# Fitting an antibody to stage V sporulation protein S

The surface this binder covers on bacterial stage V sporulation protein S is mostly helical. It offers alanines, a leucine and a tyrosine to pack against, an asparagine for hydrogen bonds, several arginines, and two adjacent acidic residues where a helix gives way to a loop.

Target sequence: MDLIKVSATSRTSAVAGAIAGIFRERQSVNVQAIGASAVNQAVKALALARNYLAEDGYDVVGIPEFVDVEIDGNIRTAIRITVVQR

Starting antibody Fv: VH: EVQLVESGGGVVQPGGSLRLSCVASGFTFSDNSMNWVRQAPGKGLEWVAFVSIRNNLKYYAESVRGRFTISRDDSKNTVFLQMDSLRPEDTAIYYCAKKRGYIDGYSYPIAFAHWGQGTLVTVSS VL: QSALTQPASVSGSPGQSITISCTGTTSAILSMDVVSWYQQHPGKAPKAIIFDASKRPSGISNRFSGSKFGNTASLTISGLQAEDEADYYCAAVGGGARTLFGGGTKVTVL

Binder residues carry H: for the heavy chain or L: for the light chain, and target residues have no prefix. Numbering is sequential along each chain and follows no antibody scheme. Every structure and outcome here is computed, with nothing measured. Each variant is made from, and compared with, the best design so far, called the template.

## H:F50D/H:S52K/H:L57M

Predicted engagement of the target wanes sharply with H:F50D/H:S52K/H:L57M. In the template's CDR-H2, H:F50 lies against A54 and E55, H:L57 meets A54 and D59, and H:S52 grazes the helix end. The variant has no reliable pose. Trading an aromatic ring for a negative charge beside E55 looks unfavorable, but any of the replacements could contribute.

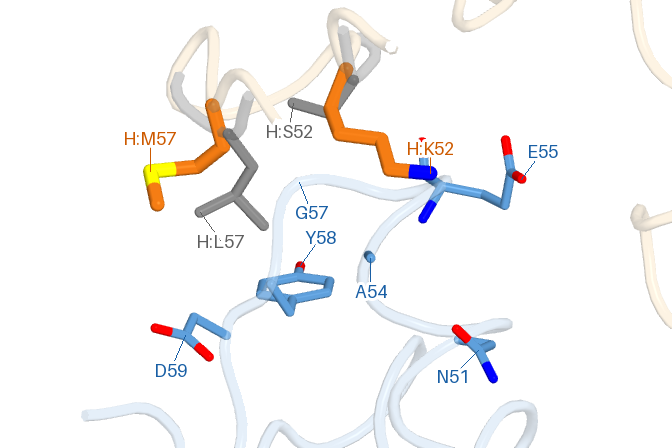
H:L57M and H:S52K overlaid on the template's pose near N51, A54, E55 and D59, with old side chains gray, new ones orange and target residues blue. Throughout, dashed lines are the polar contacts of just the one model drawn; the text follows the consensus of the predictions, so the two can differ.

## L:A97N

With L:A97N, the binder is expected to hold the target much as before. Alanine and asparagine alike only brush N51 and A54 from this CDR-L3 position. The backbone hydrogen bond from L:G94 to N51 disappears at no apparent cost, and the template stays.

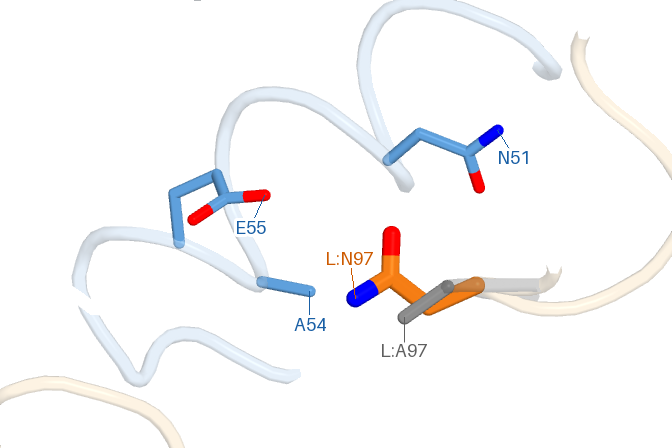
L:A97N beside N51, A54 and E55.

## L:L30G/L:G96P

The modelled consequence of L:L30G/L:G96P is roughly preserved binding. Glycine gives up the leucine's contact with A47. Proline, which has no backbone NH, rests against R50 where L:G96 hydrogen-bonds to N51 in the template. L:V93 also leaves L48, and L:G94 loses its bond to N51. These contacts seem dispensable or compensated, but neither replacement is kept.

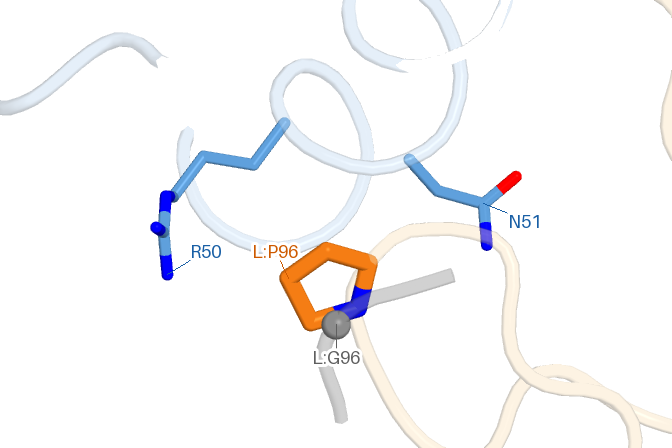
L:G96P beside R50 and N51.

## H:S33N/H:I110Y/L:G94T

With H:S33N/H:I110Y/L:G94T, predicted binding goes far down. The template hydrogen-bonds to E55 through H:S33 and to N51 through the L:G94 backbone, while H:I110 sits against Y52. All three replacements add bulk, so crowding is plausible, though there is no dependable pose in which to check it.

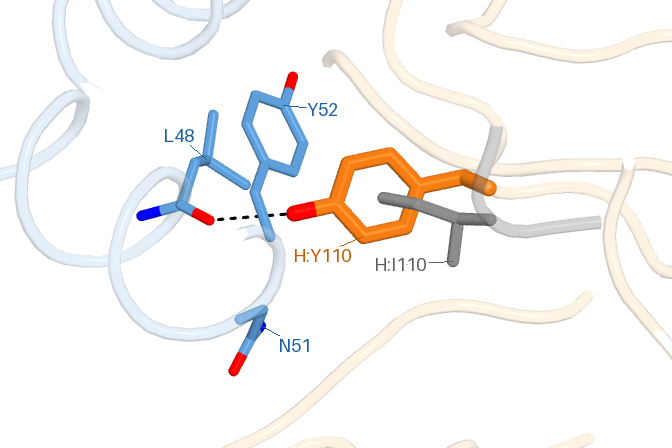
H:I110Y with L48, N51 and Y52.

## H:Y108V

The H:Y108V variant should bind about as well as the template. The CDR-H3 tyrosine covers A20 and Y52, whereas the shorter valine reaches only Y52, and H:I53 gains a backbone-to-backbone hydrogen bond with E55. The ring appears inessential in this setting, but the template is unchanged.

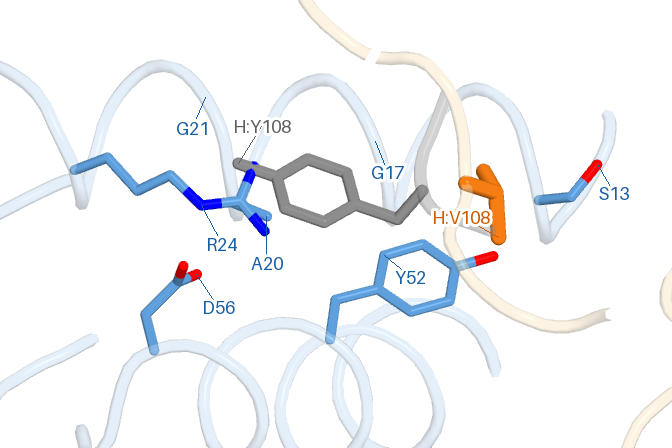
H:Y108V among target residues including A20, R24 and Y52.

## H:S52R

H:S52R likely makes a far poorer binder than the template. Serine only skims A54, E55 and G57, yet replacing it with arginine is enough to leave the complex without a convincing pose. A residue with little contact can still matter, perhaps because it is small enough to let its neighbors approach.

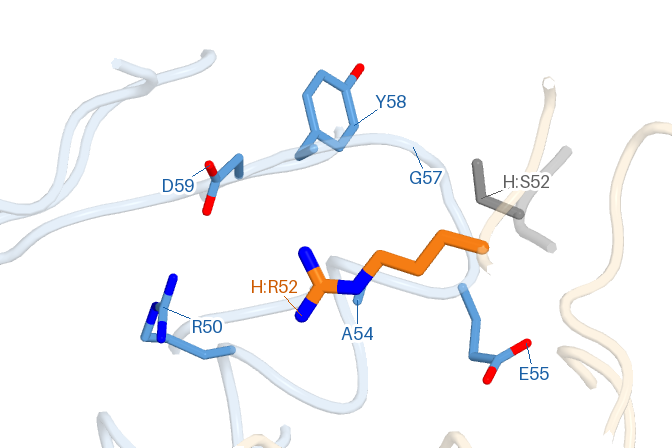
H:S52R near A54, E55, G57 and D59.

## H:S33G/H:Y102L/H:G105A

Computed engagement of the target declines with H:S33G/H:Y102L/H:G105A. Two hydroxyl groups go: H:S33 hydrogen-bonds to E55 in the template, and H:Y102 bonds to D56 while leaning on R24. H:G105 has no lasting contact. Losing partners for the acidic pair may explain the decline, although the variant's placement is uncertain.

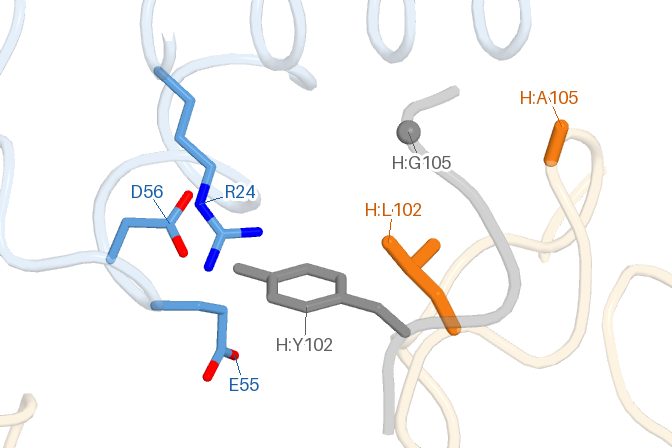
H:Y102L and H:G105A overlaid on the template's pose, with R24, E55 and D56.

## L:G94R

Carrying L:G94R, the binder is predicted to bind much less readily. The glycine backbone hydrogen-bonds to N51, and no trustworthy pose emerges with arginine. Earlier variants lose that bond harmlessly, so the likelier problem is arginine's bulk or charge, or a loop shape that needs glycine.

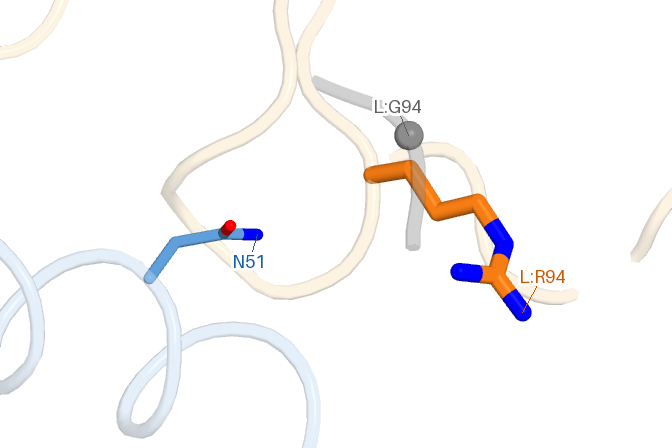
L:G94R overlaid on the template's pose beside N51.

## H:S33H/H:L57Y/H:Y106L

The predicted consequence of H:S33H/H:L57Y/H:Y106L is greatly weakened binding. Rings replace both the serine bonded to E55 and the leucine against A54 and D59, while leucine replaces a tyrosine that just reaches G17. The rings may fit poorly near the helix end, but without a reliable pose the cause stays open.

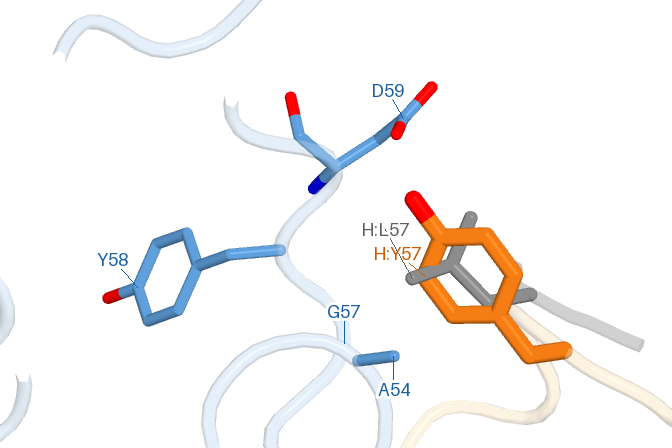
H:L57Y with A54, G57, Y58 and D59.

## H:I53P/H:S107P/L:A97N

With H:I53P/H:S107P/L:A97N, predicted binding goes up, and this variant becomes the template. H:P53 lies against both E55 and D56, where isoleucine meets only D56. H:P107 makes a backbone hydrogen bond to R24, where serine has no steady contact. L:N97 now presses against N51 and bonds to its backbone.

In exchange, H:N56 loses its hydrogen bond to G57, and L:G94 and L:G96 lose theirs to N51. Since L:A97N alone is neutral, the prolines probably contribute, perhaps by stiffening their loops, but the individual shares are unknown.

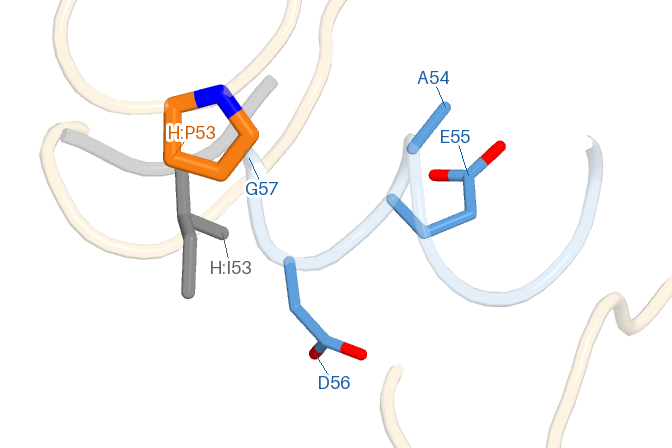
H:I53P beside A54, E55, D56 and G57.

## H:S52V/H:Y108R

The H:S52V/H:Y108R variant should bind far less avidly than the template. Valine presses on A54, which serine only grazes, but H:F50 loses contact with E55, and H:L57 with A54 and G57. Arginine hardly reaches Y52, whereas tyrosine rests on both Y52 and R24.

New contacts from H:N55 to G57 and H:Y106 to G17 do not make up the difference. The branched valine may wedge CDR-H2 away, and R24 may repel the arginine.

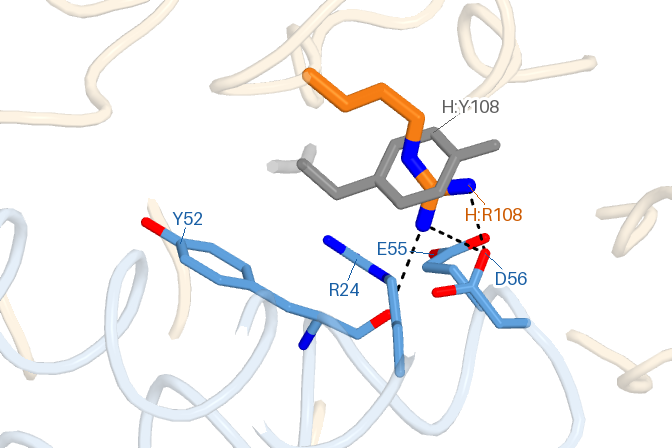
H:Y108R with R24, Y52, E55 and D56.

## H:S52E/H:P53K

H:S52E/H:P53K likely gives a much poorer binder than the template. The serine skimming A54 and G57 and the proline against E55 and D56 both become long and charged, and the pose is unresolved. Lysine might suit the acidic pair, but glutamate adds bulk and like charge. The result again fits a preference for a small residue at H:52.

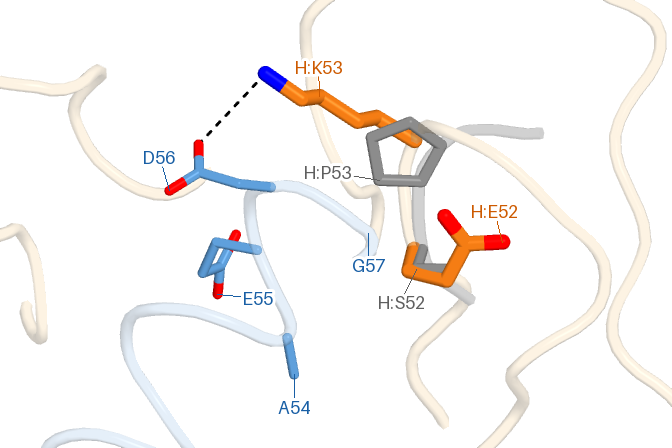
H:P53K and H:S52E near A54, E55, D56 and G57.

## H:P53M/H:K99P

Modelled engagement of the target falls steeply with H:P53M/H:K99P, and no credible pose remains. H:K99 lies along E55 and forms a salt bridge with it, which proline cannot do. Flexible methionine meanwhile replaces the rigid ring against E55 and D56. The missing charge pair is a reasonable suspect, as is a distorted CDR-H3.

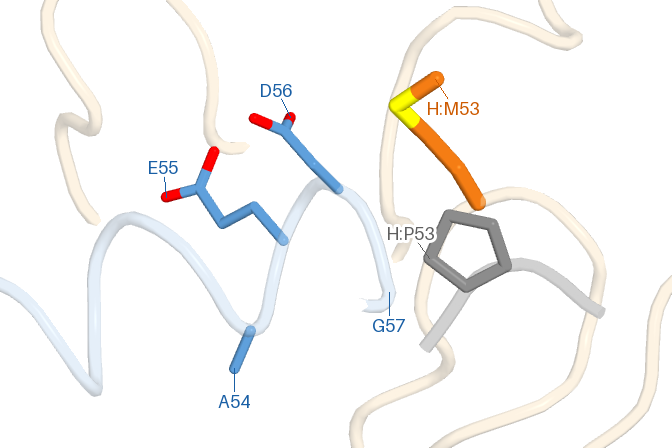
H:P53M with A54, E55, D56 and G57.

## H:I110L

With H:I110L, the binder is expected to bind more readily, and the replacement joins the template. Isoleucine has no steady target contact at this stage, while leucine reaches N51, Y52 and E55. The two are isomers, so moving the branch one carbon outward seems to improve the fit.

Elsewhere, H:P53 gains contact with G57, and the hydrogen bonds from H:N56 to G57 and L:G94 to N51 return. H:L57 leaves G57, H:Y108 leaves Y52, and L:V93 leaves L48.

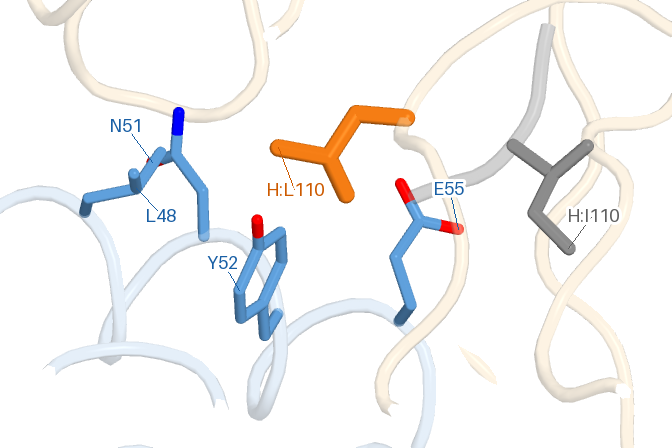
H:I110L with L48, N51, Y52 and E55, the old binder overlaid on the new pose.

## H:P53R/H:L110I

The computed consequence of H:P53R/H:L110I is weakened binding. Arginine keeps proline's contacts with E55 and D56, drops G57, and adds a salt bridge to D56 and a backbone bond to E55. Isoleucine retains only Y52 of leucine's partners, and the light chain loses hydrogen bonds to S13, N51 and E55.

Undoing the helpful leucine plausibly accounts for some of the loss. A new salt bridge does not guarantee a better design.

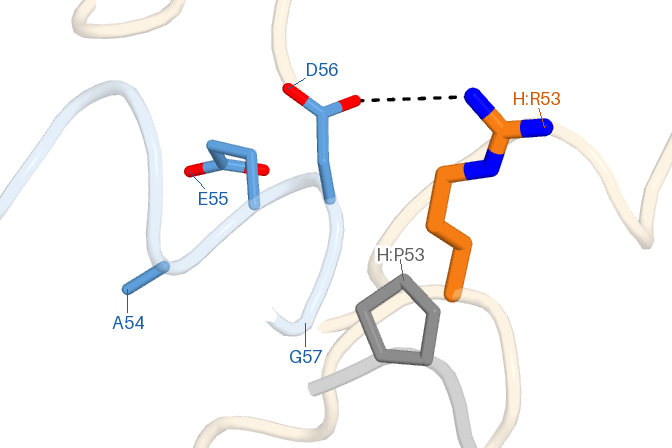
H:P53R beside A54, E55, D56 and G57.

## L:D33E

With L:D33E, predicted binding stays about level. Both acids form a salt bridge with R11 and touch and hydrogen-bond to S13, and the longer glutamate also bonds to the S13 backbone. H:L57 regains G57, but H:N56 loses its bond there and H:L110 leaves N51. The changes may cancel, and the template keeps aspartate.

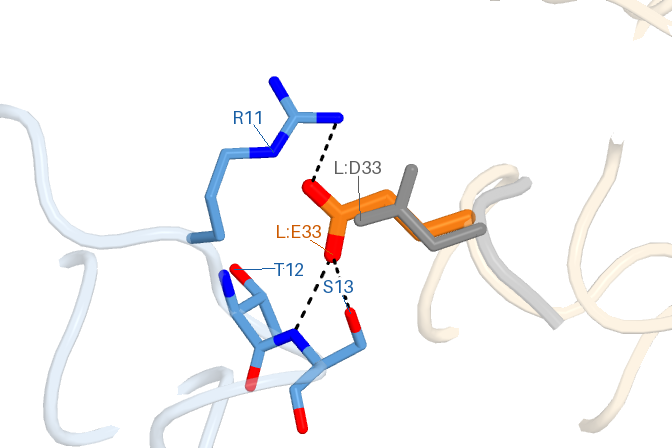
L:D33E with R11, T12 and S13.

## H:G101R/H:D104G

The H:G101R/H:D104G variant should bind more avidly than the template, and both replacements are kept. Where glycine has no steady contact, H:R101 forms a salt bridge with D56 and a hydrogen bond to the E55 backbone, despite sitting near the positive R24. H:Y106 settles onto A20, G21 and R24, while H:L110 leaves N51.

Neither residue at H:104 holds on to the target. Arginine therefore offers the more direct explanation, but removing the aspartate could also help by changing the loop's charge or flexibility.

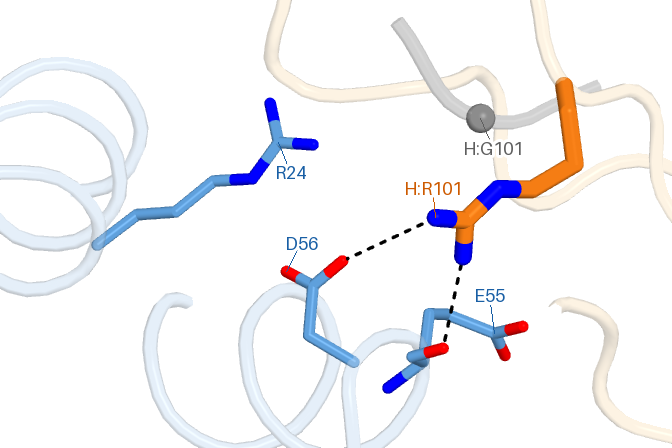
H:G101R with R24, E55 and D56.

## The resulting design

The best design overall carries H:I53P/H:G101R/H:D104G/H:S107P/H:I110L/L:A97N. It is predicted to bind far better than the starting antibody, and its interface is modelled with confidence.

Final sequence: VH: EVQLVESGGGVVQPGGSLRLSCVASGFTFSDNSMNWVRQAPGKGLEWVAFVSPRNNLKYYAESVRGRFTISRDDSKNTVFLQMDSLRPEDTAIYYCAKKRRYIGGYPYPLAFAHWGQGTLVTVSS VL: QSALTQPASVSGSPGQSITISCTGTTSAILSMDVVSWYQQHPGKAPKAIIFDASKRPSGISNRFSGSKFGNTASLTISGLQAEDEADYYCAAVGGGNRTLFGGGTKVTVL

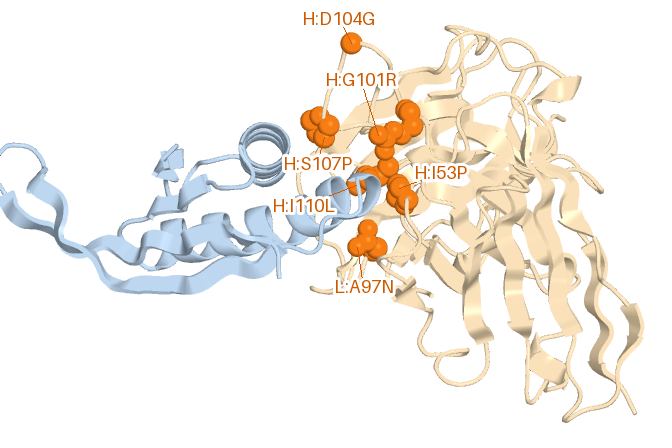
The whole final complex, with the target pale blue, the binder pale orange and side chains that differ from the start as orange spheres.

## What this target wants

The predictions favor a heavy chain that surrounds E55 and D56 with positive charges and hydrogen bond donors. H:K99 and H:R101 supply the salt bridges, supported by hydrogen bonds from H:S33, H:R54 and H:Y106. Around them, the favored design fits nonpolar side chains closely: H:F50 and H:L57 at A54, H:P53 over the acidic pair, and H:P107 and H:L110 at Y52. Leucine over isoleucine at H:110 is the one gain traced to a single replacement.

On the light chain, the favored design meets N51 with L:N97 and the L:G94 backbone, and R11 with an acid at L:33, where aspartate and glutamate do about equally well.

The clearest things to avoid are arginine at H:52 or L:94, and the predictions favor keeping serine and glycine there. Replacing H:S33, H:F50, H:L57 or H:K99 also accompanies weaker predicted binding, though that evidence comes only from combined replacements.